# Nanobody substitutions against a TrfB-related DNA-binding protein

The surface this nanobody covers is mostly helical, with charged and polar side chains set around a few leucine, valine and proline residues. It belongs to a TrfB-related DNA-binding protein from an unclassified Ideonella.

Target sequence: MKMTEAQFDCIAELIRSKDPARQGARLVLLHDVPNAEAARSVGVTPQSVHRATKRFVEVHERLRRLYK

Starting nanobody (VHH, 118 residues): QVQLVESGGGLVQAGGSLRLSCVVSGSSSLGFYMGWYRQAPGKQRELVAAIDYPGNTEYVDSVKGRFTISKDNAKKTVYLQMNSLKPEDTADYFCNLKYSKDSTKEVWGQGTQVTVSS

In silico complex, binder last:
Amino acid sequence: MKMTEAQFDCIAELIRSKDPARQGARLVLLHDVPNAEAARSVGVTPQSVHRATKRFVEVHERLRRLYK
Amino acid sequence: QVQLVESGGGLVQAGGSLRLSCVVSGSSSLGFYMGWYRQAPGKQRELVAAIDYPGNTEYVDSVKGRFTISKDNAKKTVYLQMNSLKPEDTADYFCNLKYSKDSTKEVWGQGTQVTVSS
């Protein structure tokens, strides 16, 4: 699933996502960086990036169903 | 699409200074591995300086003490402050962005020319 930069930023505001985990999620979801690589790049655990990406994807899918 | 636009190049006398800027568009953050490369005519492009997400920097030996890479997250801009310029610093300077240090995915700017006269 690919979301846009604008959608990502909007969701980030809605869920109050914060860096560095937010930046990790951005690398994974917008730029296809593997989870472990994103985690190393932003200085967090792979679990933190995974949790952040799941939050974004869940909200994204919920919004897509709502606005279809 | 993430895009890079360099500026600040020009003609300067040896011993002078220039500051290059690289503005990042298409992203709301500077959470990338970014660097400056240079290429003189007939030579291979070489790394000059790099800065990672946390702010750690690295430099090629020939510019240490003279050049400083920095960034301004609010302006989404990466800078290269070049002091004590020498004629051998003459080159096209290119901004580069990797989505991570290990990534083969990268973006290049179009370059800005720096010419250092004796």
């Amino acid at each position: 699933m690919k979301m846009t930069e604008a959608q990502f930023d909007c969701i980030a505001e809605l869920i109050r996502s914060k860096d560095p985990a937010r930046q990790g999620a951005r690398l994974v979801l917008l730029h296809d960086v593997p989870n472990a690589e994103a985690a190393r790049s932003v200085g967090v655990t792979p679990q933190s990036v995974h949790r952040a990406t799941k939050r974004f994807v869940e909200v994204h899918e919920r919004l897509r169903r709502l606005y279809k | 699409q993430v895009q890079l636009v360099e500026s600040g190049g020009g003609l300067v006398q040896a011993g002078g200074s220039l500051r290059l800027s690289c503005v990042v568009s298409g992203s709301s953050s500077l959470g990338f591995y970014m660097g400056w490369y240079r290429q003189a005519p007939g030579k291979q492009r070489e790394l000059v300086a790099a800065i990672d997400y946390p702010g750690n920097t690295e430099y090629v030996d020939s510019v240490k003490g003279r050049f400083t890479i920095s960034k301004d997250n609010a302006k989404k801009t990466v800078y290269l402050q070049m002091n004590s310029l020498k004629p051998e610093d003459t080159a096209d300077y290119f901004c580069n962005l990797k989505y991570s240090k290990d990534s083969t995915k990268e973006v290049w700017g179009q370059g800005t020319q720096v010419t250092v006269s004796s």

Residues are numbered sequentially along each chain, not by an antibody scheme. At the start, the binder's CDR1 loop meets target Glu5, Asp9, Gln23, Arg26 and Leu27. CDR2 lies against target Gln23 and Val42, while CDR3 reaches target His31, Asp32, Glu37 and Arg40.

All structures and changes in binding described here are computed, not measured. Each candidate is built from the best design so far, called the template, and compared with it.

## E106Q

What happens when binder Glu106 in CDR3 becomes glutamine?

Predicted binding stays about the same. Neither side chain keeps a steady contact with the target, so the lost charge probably matters little to the interface. The starting design remains the template.

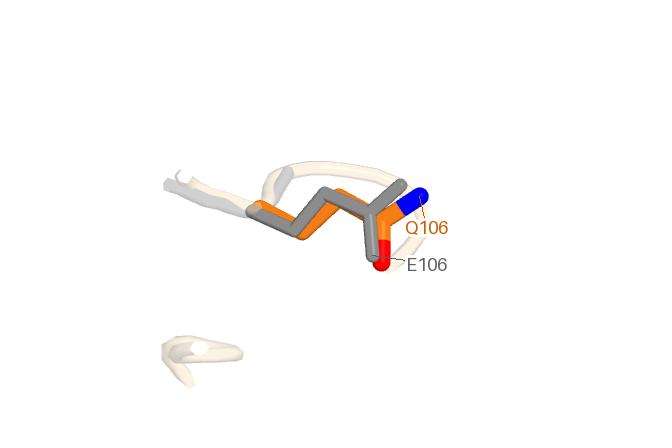
E106Q, with the old side chain gray and the new one orange; target residues, blue in close-ups, are too distant to appear here. In every panel, a dashed line is a polar contact in that particular model; only those that persist from model to model count as bonds in the text.

## Y53H

How does histidine fare in place of binder Tyr53 in CDR2?

The modelled interaction gets weaker, and the substitution is dropped. Tyrosine rests against target Gln23 and Val42. A smaller, more polar ring may cover them less well, although the candidate cannot be placed reliably enough to show this.

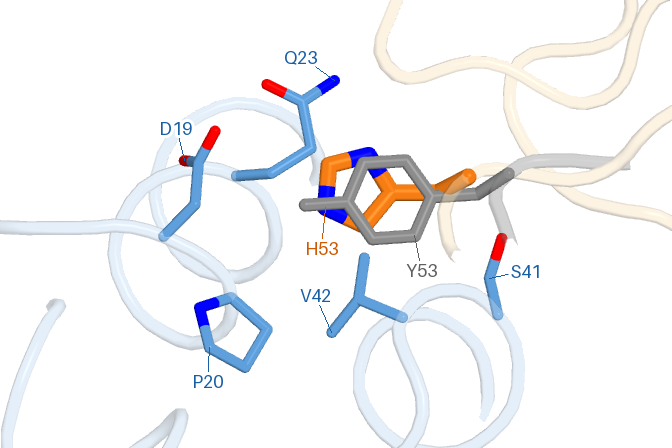
Y53H beside target Pro20, Gln23 and Val42.

## S28H + G31L + K101L

What follows from histidine and leucine at CDR1 positions 28 and 31, plus leucine at CDR3 position 101?

The combination is predicted to diminish binding greatly and is discarded. In the template, binder Ser28 hydrogen-bonds to target Glu5, Asp9 and Arg26, the backbone of binder Gly31 bonds to target Gln23, and binder Lys101 only grazes target Ser41. Disrupting the serine's network is a plausible cause, but the new arrangement is uncertain and no substitution is isolated.

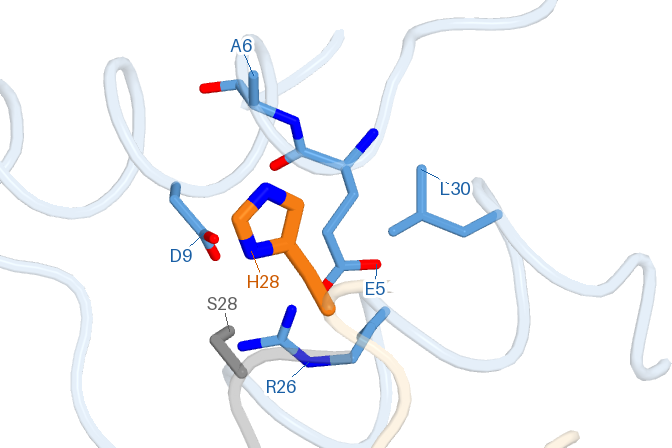
S28H laid onto the earlier design's pose, near target Glu5, Asp9 and Arg26.

## S100E

What does glutamate do in place of binder Ser100 in CDR3?

It is predicted to diminish binding, so serine stays. The serine hydrogen-bonds to target Glu37 and sits snugly against it. No dependable structure emerges for the candidate, but two neighbouring carboxylates would probably repel each other.

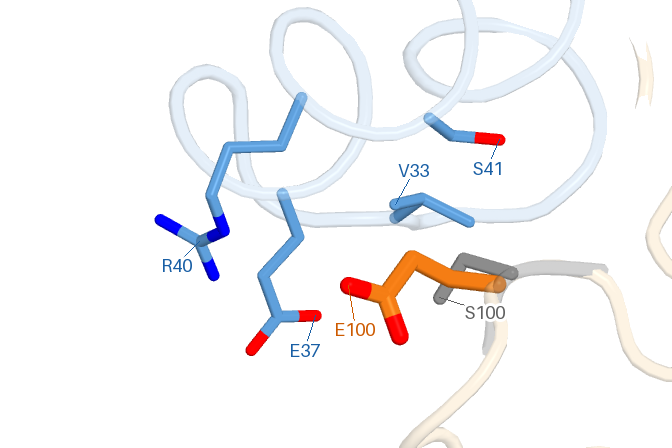
S100E with target Val33, Glu37, Arg40 and Ser41.

## G31P

How does the design respond to proline in place of binder Gly31 in CDR1?

The modelled interaction gets much stronger, and this candidate becomes the template. Glycine's backbone hydrogen bond to target Gln23 gives way to a ring nestled against target Gln23, Arg26 and Leu27.

Elsewhere, binder Ser28 loses its bond to target Arg26, while target Glu37 loses its packing with binder Ser100 and its bond to the backbone of binder Ser103. The added nonpolar contact, perhaps helped by a stiffer loop, appears to outweigh these losses.

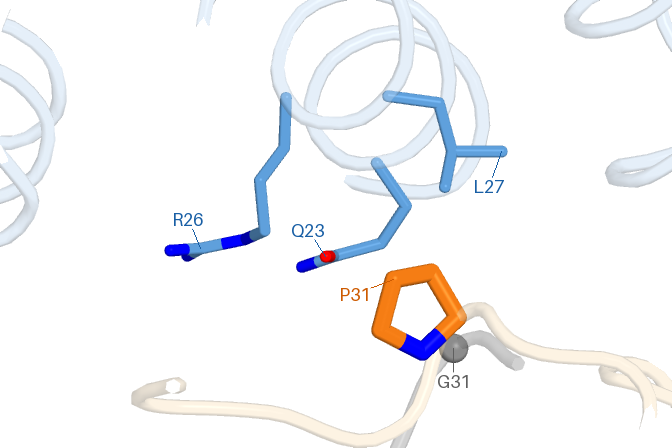
G31P beside target Gln23, Arg26 and Leu27.

## D102W

What comes of exchanging binder Asp102 in CDR3 for tryptophan?

The substitution is predicted to boost binding and joins G31P in the template. Aspartate forms a salt bridge with target Arg40 but also lies against the like-charged target Glu37. Tryptophan gives up the bridge and leans on both residues. Charged side chains have hydrocarbon stems, and a broad, neutral ring can plausibly cover these without repulsion.

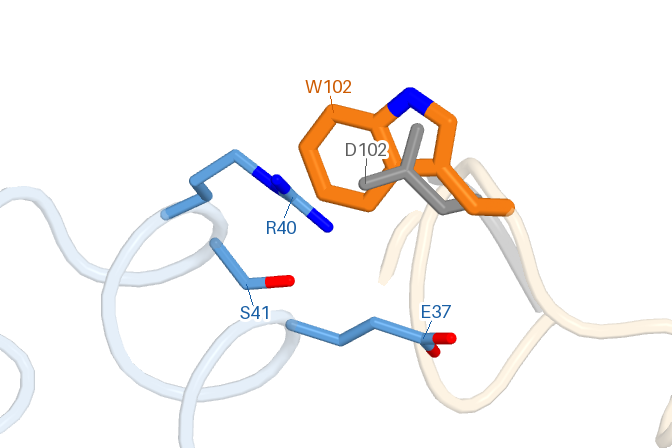
D102W with target Glu37, Arg40 and Ser41.

## G26R + S100I + K105H

What if CDR1 takes arginine at position 26 while CDR3 takes isoleucine at 100 and histidine at 105?

The modelled interaction gets much weaker, and the template stands. Beforehand, binder Gly26 brushes target Glu5, binder Ser100 bonds to target Glu37, and binder Lys105 sits near the like charge of target Lys2. Isoleucine cannot supply serine's hydroxyl, but with three changes and no trustworthy placement, the cause stays open.

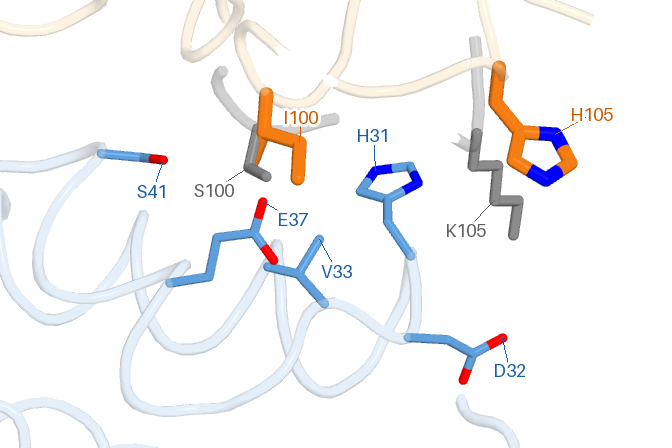
S100I and K105H with target His31, Asp32, Val33, Glu37 and Ser41.

## Y53S

What is the effect of serine in place of binder Tyr53?

It is predicted to diminish binding sharply, so tyrosine is kept. Serine still touches target Val42, and binder Pro54 now settles there too, but the contact with target Gln23 is gone. Together with the histidine result, this suggests that the site needs the reach of a large ring.

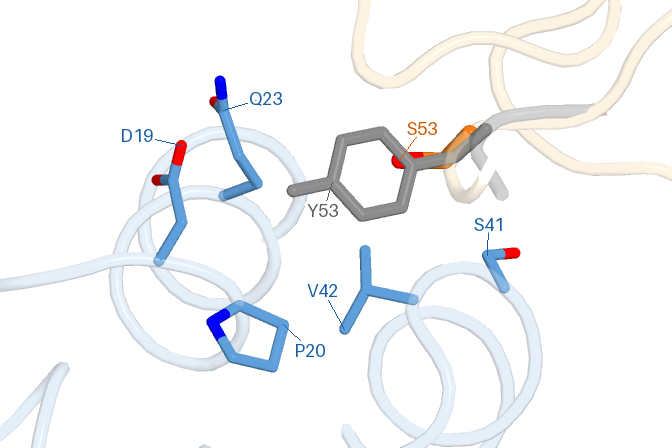
Y53S near target Pro20, Gln23 and Val42.

## P54Q

How does glutamine compare with binder Pro54 in CDR2?

The modelled interaction is essentially unchanged, and proline stays. Proline only skims target Ser41, whereas glutamine hydrogen-bonds to the backbone of target Arg40 and Ser41 and lies against target Val42. The new bonds may merely repay the cost of shedding water and fixing a flexible side chain.

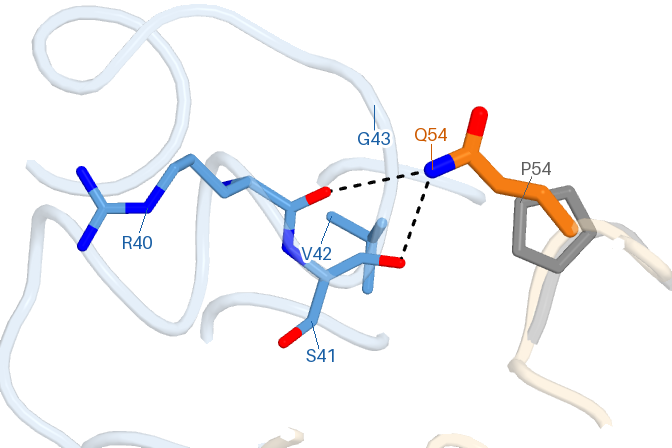
P54Q with target Arg40, Ser41, Val42 and Gly43.

## E106Q

What does glutamine at binder position 106 do now that the template carries G31P + D102W?

Predicted binding again holds level. Neither residue engages the target steadily, and the substitution is not carried forward.

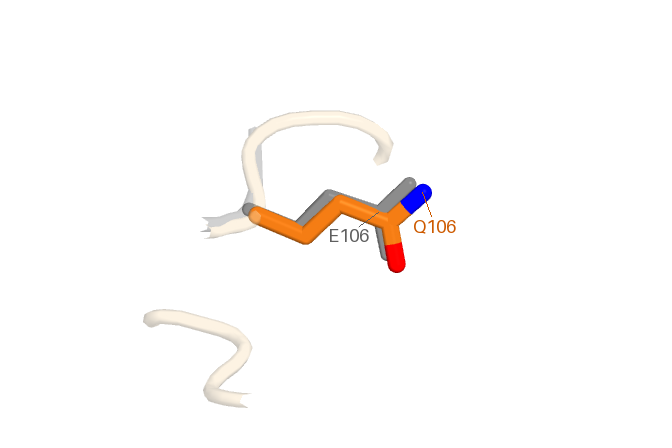
E106Q, with no target residue near enough to be drawn.

## S103D

What happens when binder Ser103 in CDR3 becomes aspartate?

The modelled interaction gets weaker, and the candidate is set aside. Serine makes only glancing contact with target Glu37, as aspartate does with target Val33 and Glu37. The likely cost is a negative charge near that glutamate with no new bond to compensate.

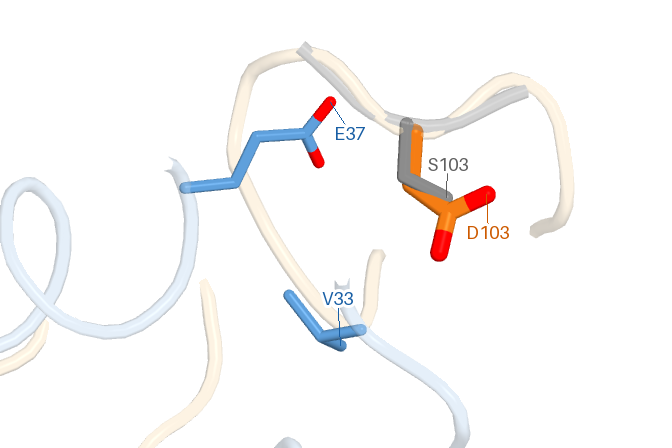
S103D beside target Val33 and Glu37.

## P31K

How does lysine fare in place of binder Pro31?

It is predicted to diminish binding greatly, so proline remains. The compact ring fits against target Gln23, Arg26 and Leu27, while the lysine candidate has no reliable placement. Lysine may loosen the loop and bring a positive charge too near target Arg26.

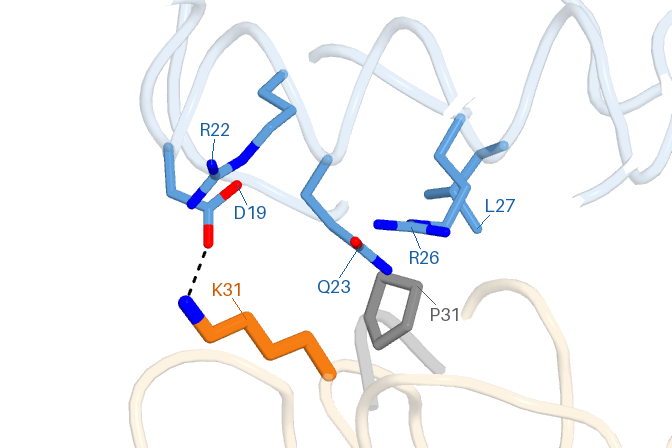
P31K among target Arg22, Gln23, Arg26 and Leu27.

## S28P + Y53S + Y99W

What results from proline at position 28 in CDR1, serine at 53 in CDR2 and tryptophan at 99 in CDR3?

The modelled interaction gets far weaker, and none is kept. In the template, binder Ser28 bonds to target Glu5 and Asp9, binder Tyr53 covers target Gln23 and Val42, and binder Tyr99 rests on target His31. The new contacts are unresolved. Y53S alone already carries a large predicted penalty, so little can be concluded about the other two.

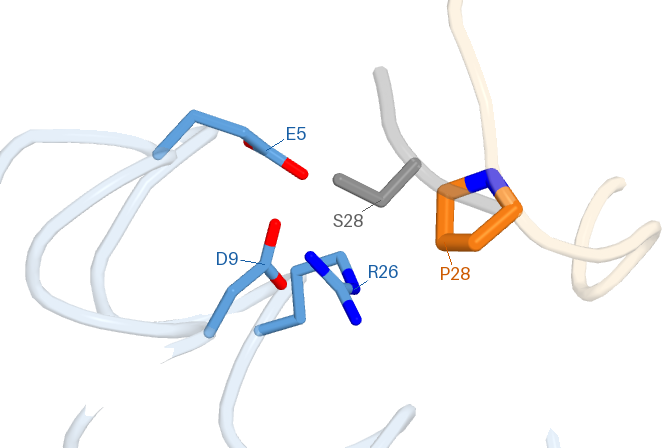
S28P with target Glu5, Asp9 and Arg26.

## S100T

What does threonine bring in place of binder Ser100?

Predicted binding is about the same, so the template keeps serine. Threonine preserves the hydrogen bond to target Glu37 and adds packing against target Val33, Glu37 and Ser41. Binder Tyr53 also gains contact with target Pro20, and binder Trp102 with target Ser41. The extra methyl group seems to fit, without a clear benefit.

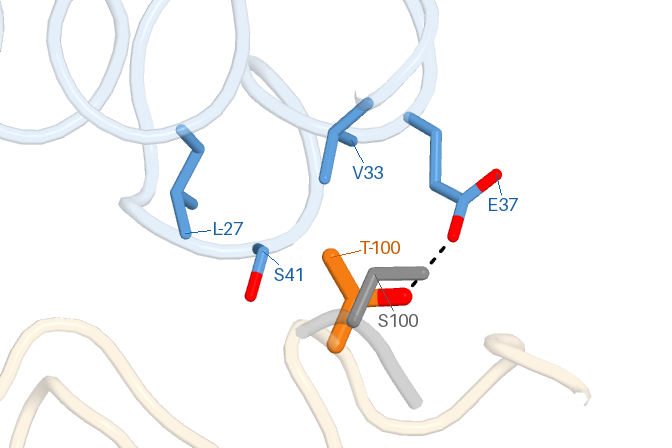
S100T among target Leu27, Val33, Glu37 and Ser41.

## Y99K

How does the design respond when binder Tyr99 in CDR3 becomes lysine?

The modelled interaction holds steady, and the template is unchanged. Lysine lies against target His31 as tyrosine does and adds a hydrogen bond to it, while binder Pro31 loses its packing with target Gln23. An aromatic ring appears to be optional here.

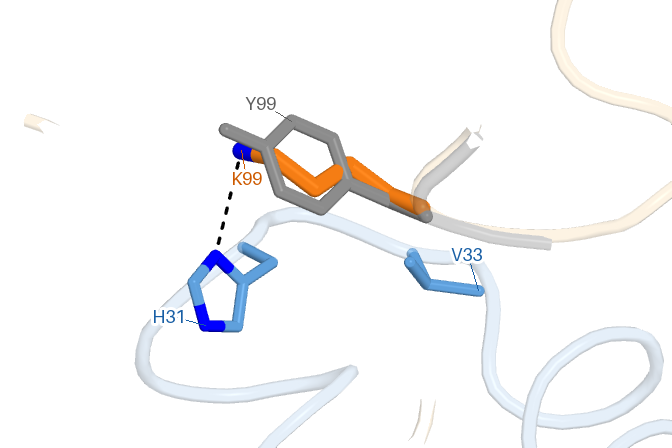
Y99K beside target His31 and Val33.

## S100R

What is the effect of arginine in place of binder Ser100?

It is predicted to diminish binding steeply and is dropped. Arginine stretches across target Val33, Pro34 and Glu37, but serine's hydrogen bond to that glutamate disappears. Binder Trp102 also loses its packing against target Glu37 and Arg40. Despite its complementary charge, arginine seems too bulky to let the loop sit as before.

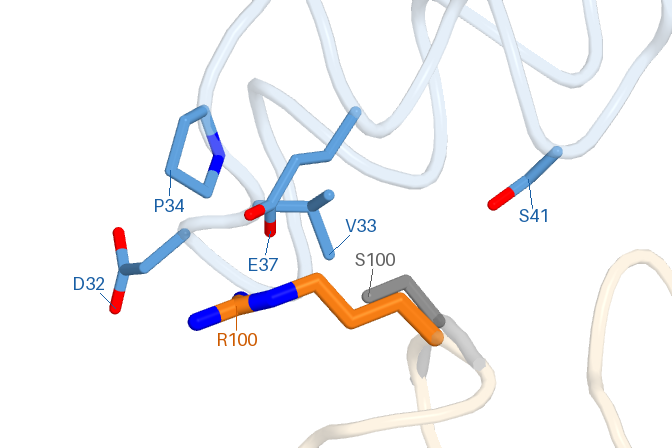
S100R with target Val33, Pro34 and Glu37.

## W102F

How does phenylalanine compare with binder Trp102?

The modelled interaction gets weaker, so tryptophan stays. Phenylalanine scarcely reaches target Glu37 and Arg40, both of which tryptophan covers. Ring size therefore seems to matter beyond aromatic character alone.

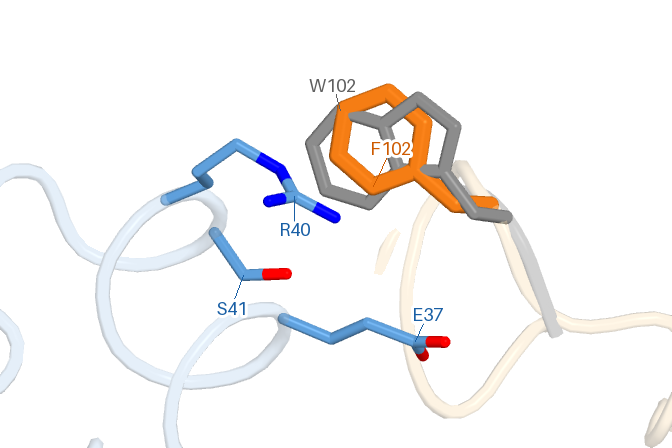
W102F near target Glu37, Arg40 and Ser41.

## Y99L + S100T + S103N

What happens when CDR3 takes leucine at position 99, threonine at 100 and asparagine at 103?

Together they are predicted to boost binding, and all three enter the template. Binder Leu99 keeps tyrosine's contact with target His31 and adds target Val33. Binder Thr100 retains the bond to target Glu37 and fits against it and target Ser41. Binder Asn103 hydrogen-bonds to the same glutamate, which its predecessor hardly reaches.

Meanwhile, binder Tyr53 gains target Pro20, and binder Trp102 trades target Glu37 for Ser41. S100T alone makes no clear difference, so the gain probably involves one or both of its partners, but their shares cannot be separated.

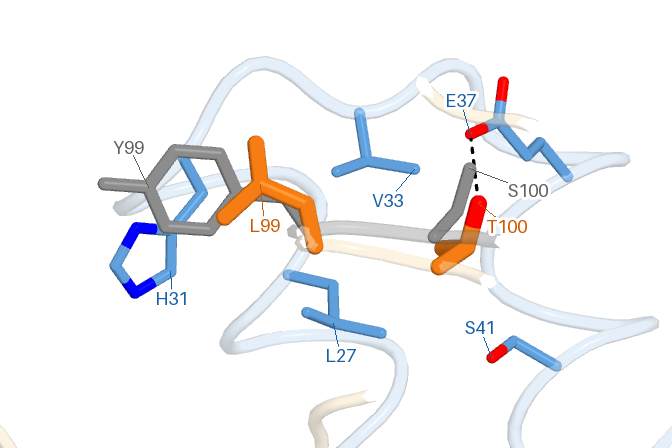
S100T and Y99L with target Leu27, His31, Val33, Glu37 and Ser41.

## P31G + P54L + T100S

What follows from returning binder positions 31 and 100 to glycine and serine, with leucine at CDR2 position 54?

The modelled interaction gets much weaker, and the template is retained. There, binder Pro31 sits against target Gln23, Arg26 and Leu27, binder Pro54 grazes target Ser41 and Val42, and binder Thr100 engages target Glu37 and Ser41. The candidate's own contacts are uncertain. Given the G31P result, losing that proline is the likeliest cause, though it is not isolated here.

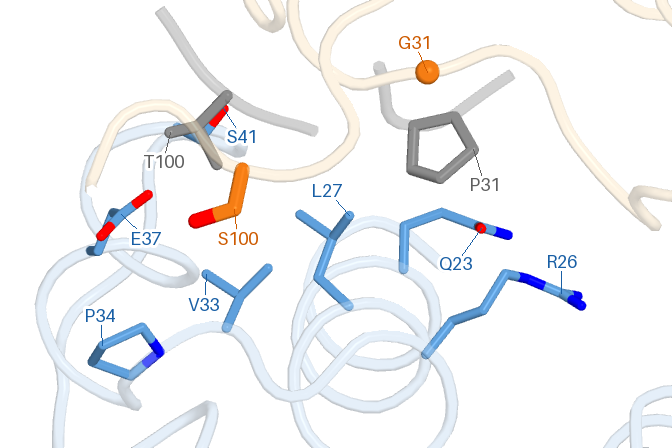
P31G and T100S laid onto the earlier design's pose, near target Gln23, Arg26, Leu27, Glu37 and Ser41.

## What does this target want from a binder?

The best design overall carries G31P + Y99L + S100T + D102W + S103N. It is predicted to bind much more strongly than the start, and its interface is modelled with confidence.

Final sequence: QVQLVESGGGLVQAGGSLRLSCVVSGSSSLPFYMGWYRQAPGKQRELVAAIDYPGNTEYVDSVKGRFTISKDNAKKTVYLQMNSLKPEDTADYFCNLKLTKWNTKEVWGQGTQVTVSS

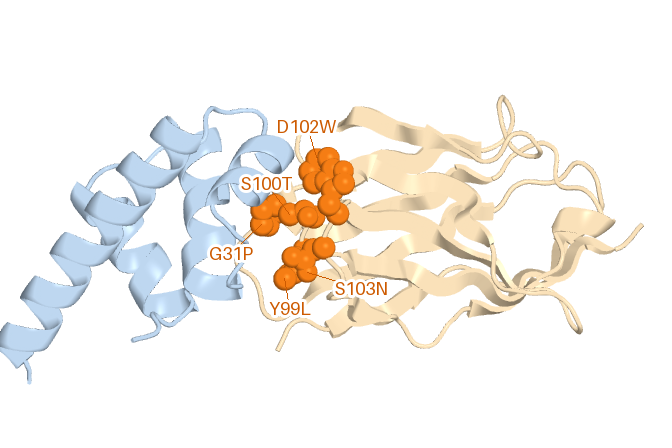
The whole final complex, with the target pale blue, the binder pale orange and the side chains that differ from the start as orange spheres.

In CDR1, the predictions favor proline at position 31, against target Gln23, Arg26 and Leu27. Around it, binder Ser28 bonds to target Glu5 and Asp9, binder Ser29 bonds to target Gln23 and Arg26, and binder Phe32 covers target Leu27 and His31, although none of these three is tested alone.

They also favor two large aromatic residues: binder Tyr53 across target Pro20, Gln23 and Val42, and binder Trp102 over target Arg40 and Ser41. Target Glu37 appears best served by neutral hydrogen-bonding partners, namely serine or threonine at binder position 100 and, as part of a combination, asparagine at 103. Binder position 99 is more tolerant, with tyrosine, lysine and leucine all able to lie against target His31.

The predictions argue against acidic side chains near target Glu37, arginine's bulk at binder position 100, smaller residues at 53 or 102, and glycine or lysine at 31. Added hydrogen bonds, as at binder positions 54 and 99, do not necessarily raise predicted binding. The clearest modelled gains from single substitutions come from rings that fit the target's surface.